Nanobody design against a Methanomicrobiales hydroxyacylglutathione hydrolase

The target is hydroxyacylglutathione hydrolase from Methanomicrobiales, possibly one domain of it: MEIFPDIHQVDGVTSNCYVVKTGDRLTLIDPGLPRNSKKIVAYLKDALDRPPSDIGTIILTHYYMDHTGSAQELKTISGAAVAIHEADARYVMGRQLRPAPEGILVFQSTIGAFYKPRPVHPDILLHDGETVAGLTCIHTPGHTAGSICLYDPRSKVLFAGDTIRHNGHRLEGPPRPFTLDMEAARKSVAKISRLDFAALLPGHGVPLTRNAREDLLEFAQIFAVREDCACCRVRVCICTKKK

The starting binder is a nanobody, numbered sequentially along its chain: QVQLVESGGGLVQAGGSLRLSCAASGRTSSNLIVGWFRQAPGKEREIVGAILWREGRTYYADSVRGRVTISRDYAQNTVYLQMNSLKPEDTAVYYCAALALGRGGLGYGYADGIYWGQGTQVTVSS

Co-folded model of the target and the binder:
């Protein structure tokens, strides 16, 4: 589905996979689970009338397999360069155990056994402030150490990965069971709340295309004040119980 | 809200069999992974096997391959772990856990998508 001129969300991919027209090439953001490549290729053909060889760059917002799982297959058929933040790069190469809470690590290994994601070698190691395919990398650690947002200065669209979510009614922080450092995540939300953007396109949930900046500013004021009260899950914690 | 309850543990002689059950109550997504895990005294929790709830595909750890079978009863929201040819080293607390995949998960889609049961003791005497 076309969300903005030159910006598409691919139908039927488990995570939110975006296609951005950047000059005469395509940029792919977060190519979903393993075996999502066929759905992505079909979308390029049916909606854009473009072959997979038009993908010049694949950008990974973080290392989790629901965002990276088709990256190697798409790299093979497109010849695209793969970009990821330096701090996450080793985890897509299949050479090191991924940091995770104990129970999550065991489940991530189980998911890997079922889906068998192919390792991918990144061609571009991103750092905060660098530009790739016309998009500005914004380092937003917390969900993972190498989590990023991507900012398109032309459209003022912010691709948020899993730094922040939108359930169709309100913004939410990254999922706690899959977030390595919630304190860093809070600081990262505060960081992106200072950007001049018109829309927020999350890694999960519904794109926020109206009042996105105002909604993020309001959410950041609440979320940045620590959401570590285990007994209440409201935006404004008024819990009087000690931790 | 999903609650998982394991049952069927107990004392069994080496070479024997046990069937564990994991009953789910509450609202569940069709896009789940249900896993069986175990923890022996003084050891790390380890996977025994898992099932994709919707598709029925299974995975088994190498340490138990050929000796265990995971199945599901779709109508009863229950996952079973059949263990055969039990050895003393299979002595552990056995847990089931559910992972919701995607937005159809529990509550807000994925913030509370991991649920653990309380565990059931399996003891294999030599």
């Amino acid at each position: 589905m076309e969300i903005f001129p030159d910006i598409h969300q691919v139908d039927g991919v488990t995570s939110n996979c975006y296609v951005v027209k950047t000059g005469d090439r395509l940029t792919l953001i977060d190519p979903g689970l393993p075996r999502n490549s066929k759905k992505i290729v079909a979308y390029l053909k049916d909606a854009l009338d473009r072959p997979p060889s038009d993908i010049g760059t694949i950008i990974l917002t973080h290392y989790y397999m629901d965002h990276t799982g088709s990256a190697q297959e798409l790299k093979t058929i497109s010849g695209a360069a793969v970009a990821i933040h330096e701090a996450d790069a080793r985890y897509v190469m299949g050479r090191q155990l991924r940091p995770a809470p104990e129970g999550i690590l065991v489940f991530q290994s189980t998911i890997g056994a079922f889906y068998k994601p192919r390792p991918v070698h990144p061609d571009i190691l991103l750092h905060d402030g660098e530009t790739v395919a016309g998009l500005t990398c914004i380092h937003t650690p917390g969900h993972t150490a190498g989590s990023i947002c991507l900012y398109d200065p032309r459209s003022k669209v912010l691709f948020a990965g899993d730094t922040i979510r939108h359930n169709g009614h309100r913004l939410e922080g990254p999922p706690r069971p899959f977030t390595l450092d919630m304190e860093a995540a809070r600081k990262s939300v505060a960081k992106i709340s200072r950007l001049d953007f018109a829309a927020l396109l999350p890694g999960h949930g519904v794109p926020l295309t109206r009042n996105a900046r105002e909604d993020l500013l309001e959410f950041a004021q609440i979320f940045a004040v620590r959401e570590d009260c285990a007994c209440c899950r409201v935006r404004v914690c008024i819990c009087t119980k000690k931790k | 809200q999903v609650q998982l309850v394991e049952s069927g543990g107990g004392l069994v002689q080496a070479g024997g069999s046990l069937r564990l059950s994991c009953a789910a109550s509450g609202r569940t997504s069709s896009n789940l992974i249900v896993g069986w895990f175990r923890q022996a005294p003084g050891k790390e929790r380890e996977i025994v096997g898992a099932i994709l709830w919707r598709e029925g595909r299974t995975y088994y750890a190498d340490s138990v391959r050929g000796r265990v079978t995971i199945s599901r009863d779709y109508a009863q929201n229950t996952v079973y772990l059949q263990m055969n040819s039990l050895k003393p080293e299979d002595t552990a607390v056995y847990y089931c856990a559910a992972l919701a995949l995607g937005r159809g998960g529990l509550g807000y889609g994925y913030a509370d998508g991991i649920y653990w049961g309380q565990g059931t003791q399996v003891t294999v005497s030599s």

All structures and binding outcomes here are computed predictions, and none comes from an assay.

Step 1 makes L99G and R103Y in CDR3, and predicted binding is roughly preserved. The binder's L99 rests against target F107 and I111, while its R103 has no consistent partner. Glycine gives up that hydrophobic side chain, but the variant cannot be placed reliably, so contacts do not explain the tie. The starting design stays.

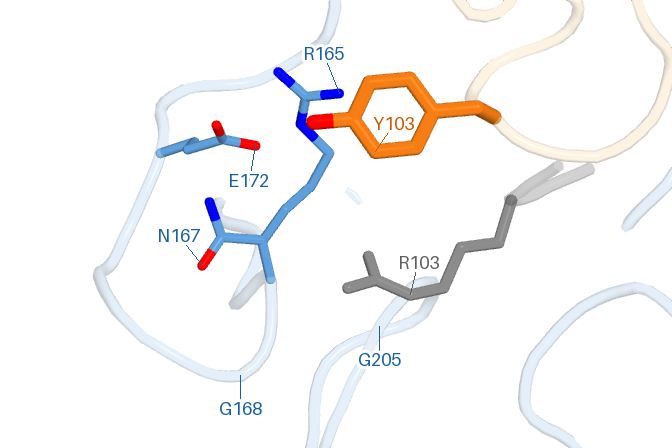
R103Y overlaid on the earlier pose near target R165, N167 and E172, with the old side chain gray, the new one orange and target residues blue. Here and below, any dashes link polar atoms that lie close in one sampled model; the description keeps to bonds found in a majority of the models.

In step 2, the binder bearing L106G and Y110L in CDR3 is predicted to outperform the starting design. The pose shifts. Where L106 had no regular contact, glycine forms backbone hydrogen bonds with target V13 and G205. Binder position 110 leaves target R165 and H204 for D66 and F107, whose ring suits a leucine. Binder G105 also bonds to the backbone of target V13, and binder Y108 meets target R165 and N167. Smaller side chains may let the loop settle closer. Both edits are carried forward.

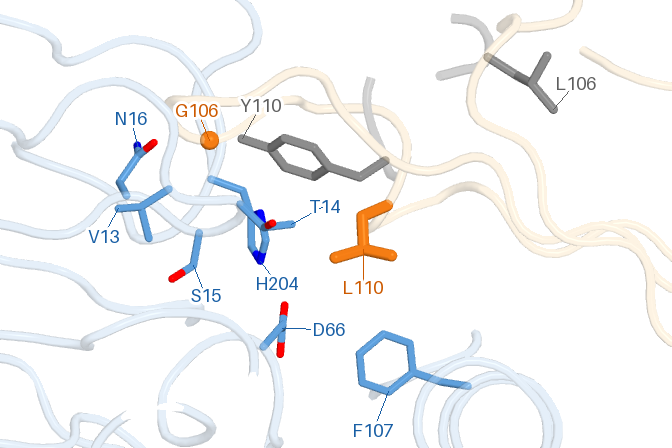
Y110L and L106G near target V13, D66 and F107, with the old binder overlaid on the new pose.

Step 3 pairs G56D in CDR2 with L110Y in CDR3, and the modelled interaction suffers. Binder G56 has no lasting contact, whereas L110 lies against target D66 and F107. The restored tyrosine may be too large for that site, although the variant's pose is uncertain and the new aspartate could also contribute. Neither edit is kept.

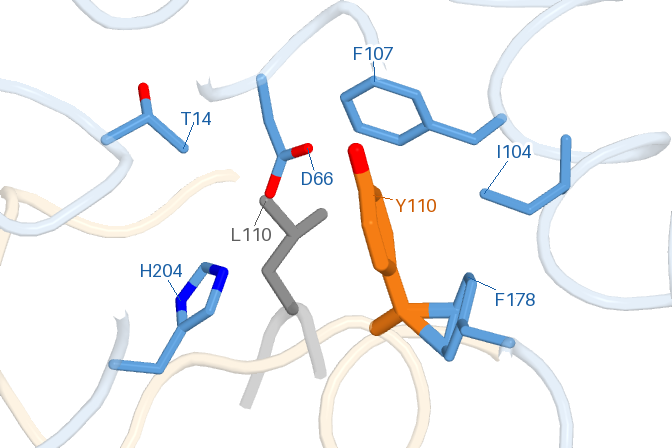
L110Y among target D66, F107, F178 and H204.

In step 4, the predicted effect of L99D and R103Y in CDR3 is a large reduction in binding, and both are dropped. Binder R103 only grazes target T14, but L99 sits against target F107 and I111. No dependable pose emerges, though putting a charge beside those nonpolar side chains is a plausible cost.

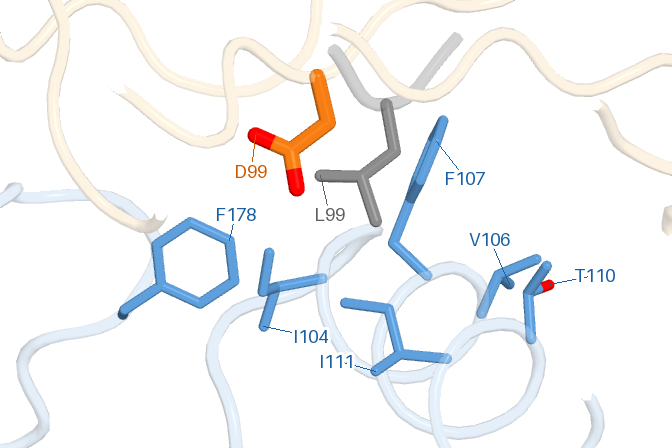
L99D beside target V106, F107 and I111.

Step 5 brings G35Q in CDR1 and G106P in CDR3: predicted binding holds about steady. The glutamine reaches target T110, where glycine had no consistent contact. Proline, which has no backbone NH, trades the bonds to target V13 and G205 for contact with D66 and F107. Binder G105 loses its bond to target V13, while binder E44 gains a salt bridge with target R98. Gains and losses may cancel, and the best design so far is unchanged.

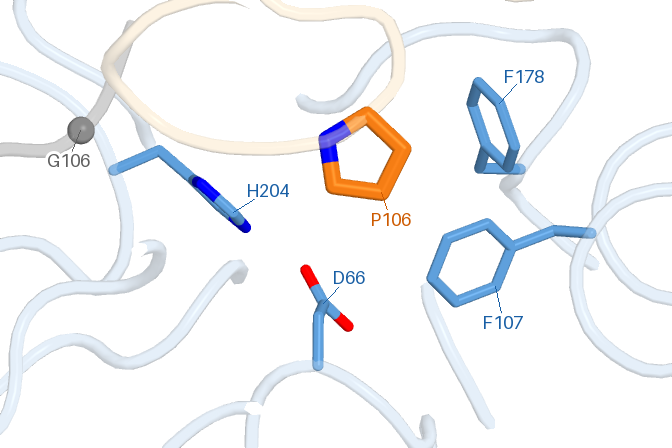
G106P near target D66 and F107, with the old binder overlaid on the new pose.

Carrying L99D and G106N in CDR3, the step 6 complex is predicted to be less stable than the best design so far. The edits replace the leucine touching target F107 and I111 and the glycine bonded to target V13 and G205. The new pose is unreliable, but aspartate at binder position 99 now features in two setbacks, making it the likelier cause. The pair is discarded.

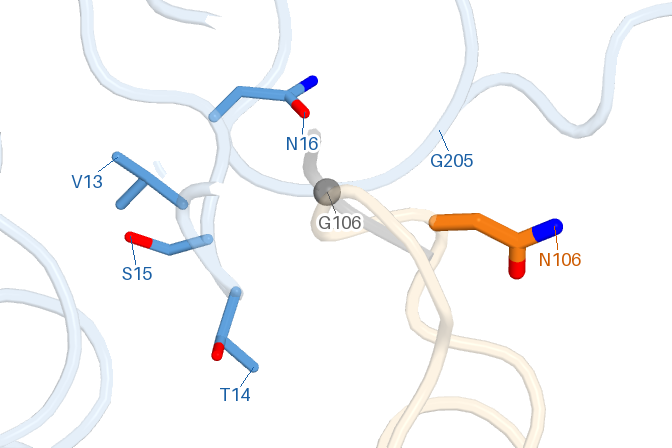
G106N overlaid on the earlier pose near target V13, S15, N16 and G205.

Under R57W in CDR2 and L110Y in CDR3, predicted binding in step 7 is greatly impaired. Binder R57 touches target F114 but also lies near the like-charged target R35. Tryptophan removes that charge at the price of bulk, and tyrosine again replaces the leucine beside target D66 and F107. With no trustworthy pose, the repeated loss only suggests that this arrangement prefers leucine. Neither edit stays.

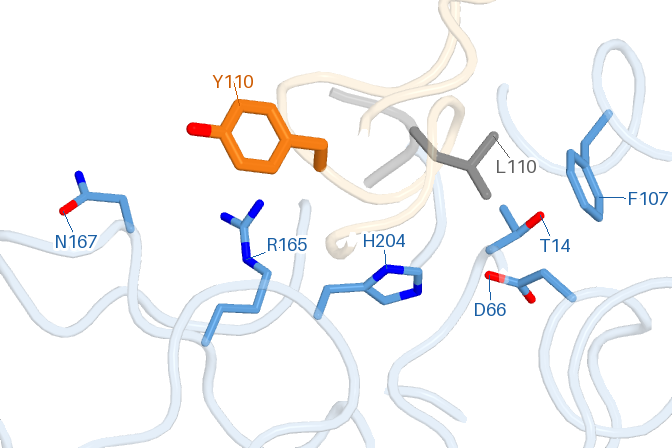
L110Y overlaid on the earlier pose near target D66, F107 and H204.

In step 8, the binder bearing Y59S in CDR2 and G106N in CDR3 is predicted to outperform the best design so far. Serine keeps the tyrosine's contact with target F114 but gives up A113. Asparagine only brushes target G205, without the glycine's backbone bonds. Elsewhere, binder E44 forms a salt bridge with target R98 and binder A111 meets target F178. These new contacts may explain the gain better than the edited sites do. Both edits are adopted, which strengthens the case against L99D in step 6.

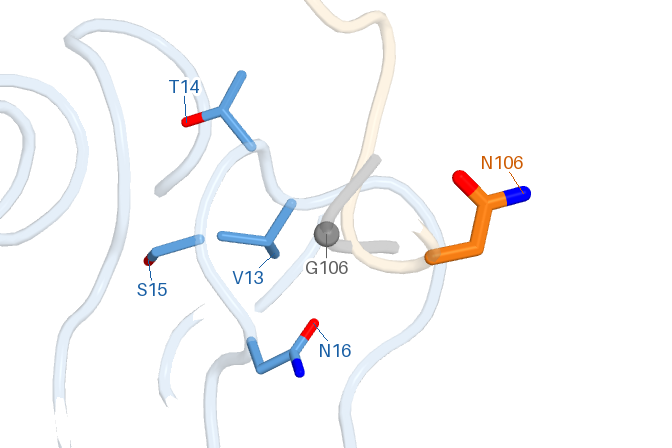
G106N beside target V13, T14, S15 and N16.

Step 9 combines A50Y in CDR2 with G107H in CDR3, and the modelled interaction suffers badly. Binder A50 lies against target F114, and binder G107 lightly touches target H204 and G205. A ring may crowd either site, but the pose is too uncertain to say which. Both edits are set aside.

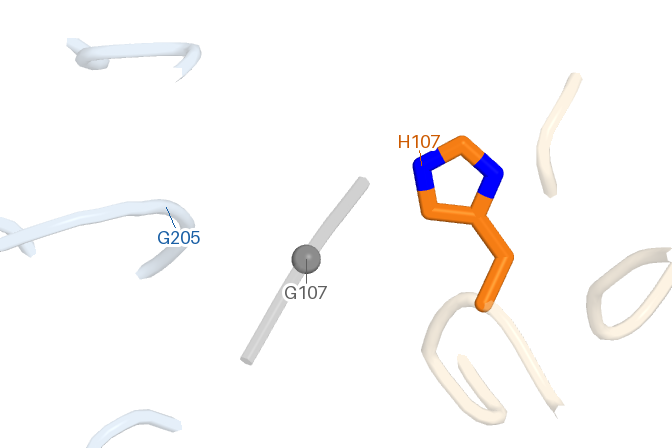
G107H overlaid on the earlier pose near target G205.

In step 10, the predicted effect of G107R and I114V in CDR3 is a large improvement. In place of glycine's faint contacts, arginine lies along target N167 and hydrogen bonds to its backbone. Valine keeps the isoleucine's contacts with target G103, V106 and F178 and adds P177. Binder A97 now meets target V106, while binder N106 bonds to the backbone of target V13 and touches S15. A polar anchor and a more compact hydrophobic residue may together seat the loop better. This becomes the best design so far.

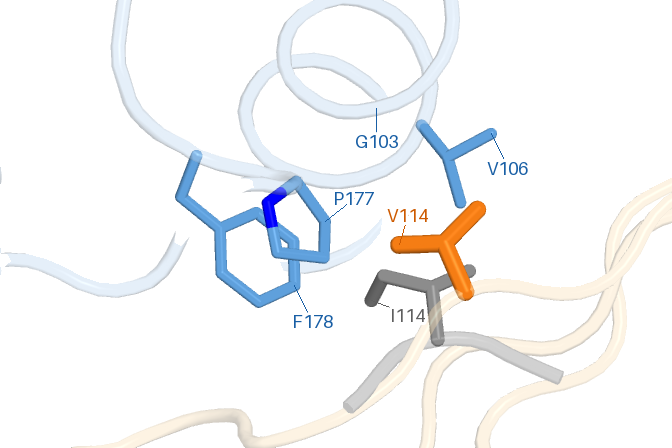
I114V among target G103, V106, P177 and F178.

Step 11 introduces L99V and R107L in CDR3: predicted binding deteriorates sharply. Binder L99 spans target V106, F107, I111 and F178, whereas the shorter valine reaches only V106. Leucine at binder position 107 cannot make the arginine's side-chain hydrogen bond and moves from target N167 to F107. Binder F37 also loses target L105. Either edit could account for the drop, and neither is retained.

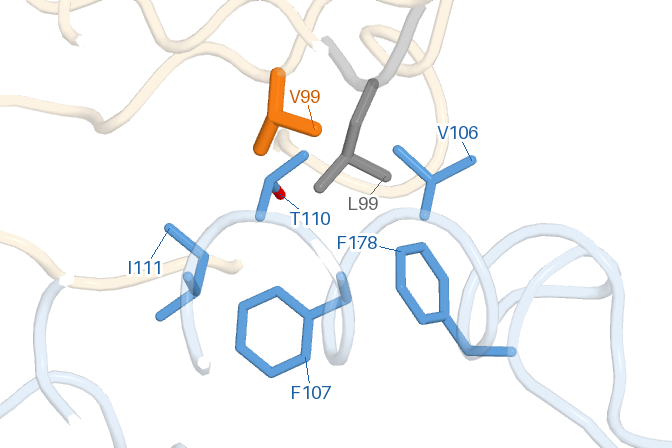
L99V near target V106, F107, I111 and F178.

Carrying A50M in CDR2 and L101M in CDR3, the step 12 complex is predicted to be far less stable. M50 adds target S109 and T110 to the alanine's contact with F114, while M101 loses the leucine's slight touch on target I111. New bonds form, including one from binder Y108 to target E172, but binder I33 loses target F114, L99 loses target I111 and N106 loses its bond to target V13. Extra bulk at position 50 may push these neighbors away. The edits are dropped.

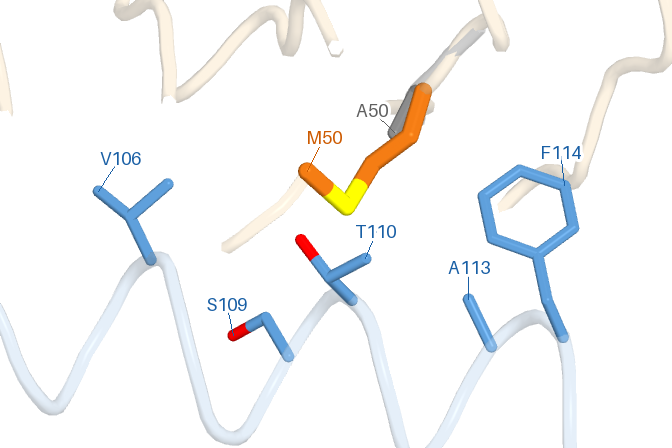
A50M against target S109, T110 and F114.

Under I33M in CDR1 and G109Y in CDR3, predicted binding in step 13 is severely impaired. The pose shifts, and methionine exchanges the isoleucine's contacts with target T110 and F114 for I111. Tyrosine only skims target R165 and H204, adding little to the glycine's light contact with H204. Binder framework residues F37 and R45 lose target L105, and binder L99 loses target I111, suggesting a looser fit along the helix. Neither edit goes forward.

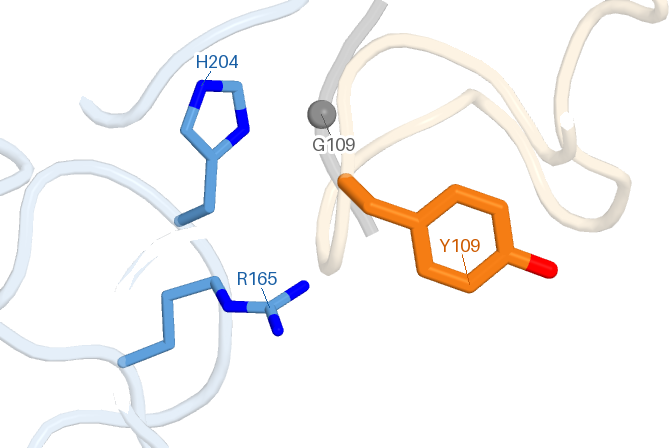
G109Y near target R165 and H204.

In step 14, the binder bearing S59W in CDR2 and A97L in CDR3 is predicted to fall far short of the best design so far. Tryptophan adds target A113 to the serine's contact with F114, while leucine touches target V106 just as alanine did. Despite a salt bridge from binder D112 to target R165, binder F37 loses target L105 and S109, and binder R45 loses L105. The larger residues may hold the framework off the helix. Both are discarded.

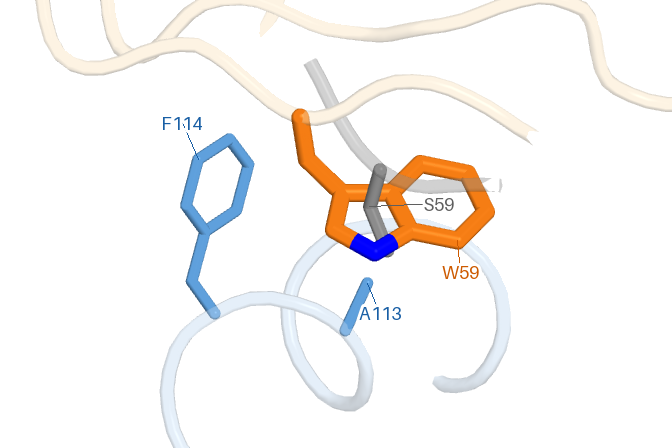
S59W beside target A113 and F114.

Step 15 joins L52Y in CDR2 with G113L in CDR3, and the modelled interaction suffers heavily. Tyrosine meets target F114 as leucine did, and binder position 113 swaps a glancing contact with target F178 for one with T14. Binder W116 gains a hydrogen bond to target E102, but binder A97 and L99 lose target V106 and binder N106 loses its bond to target H204. Replacing the flexible glycine may distort CDR3. The pair is not kept.

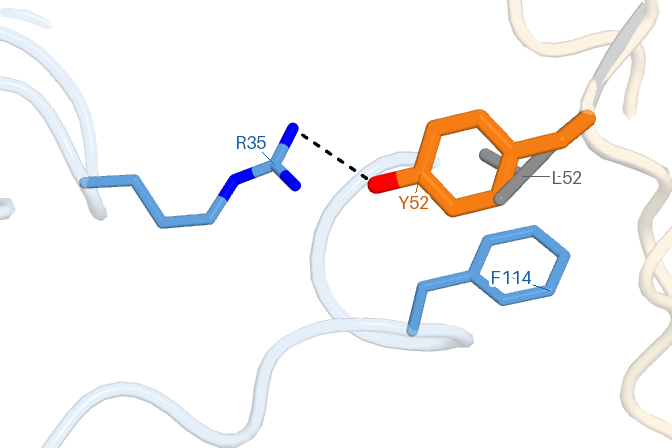
L52Y near target R35 and F114, with the old binder overlaid on the new pose.

In step 16, the predicted effect of L99R and A111T in CDR3 is a large reduction in binding. Arginine retains the leucine's contacts with target F107 and F178 but loses V106 and I111. Threonine only grazes target P175 and F178, where alanine sat against F107 and F178. Binder N106 also loses target V13 and S15. Charged and polar groups probably fit this nonpolar patch poorly, and both edits are dropped.

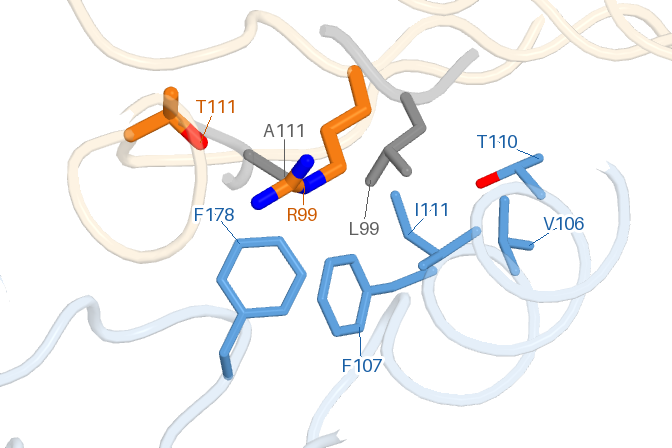
L99R and A111T near target V106, F107, I111 and F178.

Step 17 makes R57N in CDR2 and L99I in CDR3: predicted binding deteriorates steeply. The shorter asparagine retains only a trace of the arginine's contact with target F114. Isoleucine keeps target V106 and F107 but loses I111 and F178, and binder F37 and R45 lose target L105. As with valine, branching near the backbone may limit reach, although R57N could share the cost. Neither edit is adopted.

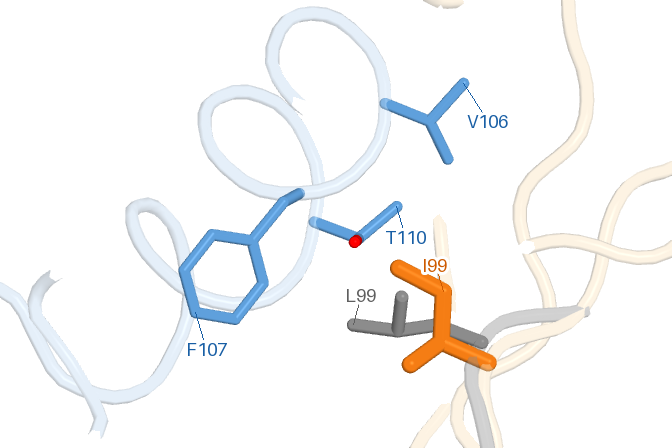
L99I near target V106, F107 and T110, with the old binder overlaid on the new pose.

The best design overall comes from step 10. It differs from the start by Y59S, L106N, G107R, Y110L and I114V, has a confidently modelled interface and is predicted to bind far better: QVQLVESGGGLVQAGGSLRLSCAASGRTSSNLIVGWFRQAPGKEREIVGAILWREGRTSYADSVRGRVTISRDYAQNTVYLQMNSLKPEDTAVYYCAALALGRGGNRYGLADGVYWGQGTQVTVSS

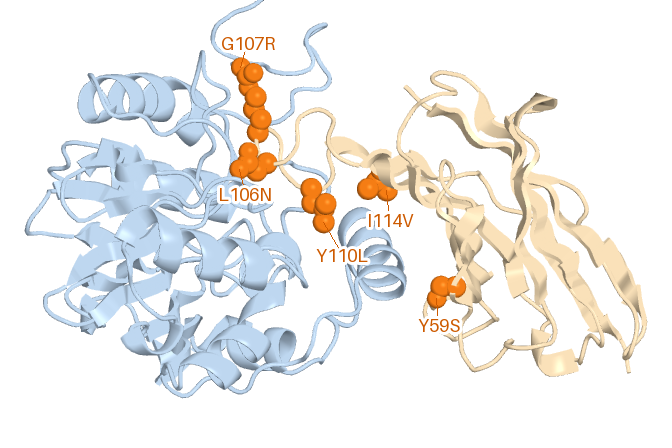
The whole final complex, with the target pale blue, the binder pale orange and side chains that differ from the start as orange spheres.

The predictions favor close hydrophobic cover of the target's helical stretch from E102 to F114, together with nearby F178. Binder L99, L110, A111 and V114 cover the patch around target V106, F107, I111 and F178, with leucine favored at 99 and 110 and compact nonpolar residues at 111 and 114. Binder I33, A50, L52, R57 and S59 surround target F114. The framework also takes part: binder F37, R45 and W116 lie against target L105, while binder E44 and R45 form salt bridges with target R98 and E102, respectively.

Beside this patch, the predictions favor side chains that can hydrogen bond. Binder N106 bonds with target V13, N16, H204 and G205, and binder R107 with the backbone of target N167. They disfavor charge or early branching at binder position 99, a return to tyrosine at 110, and added bulk at 33, 50, 52, 59, 97, 109 and 113, where new contacts tend to come at the expense of existing ones. Every edit was tested with a partner, so each preference at a single position remains an inference.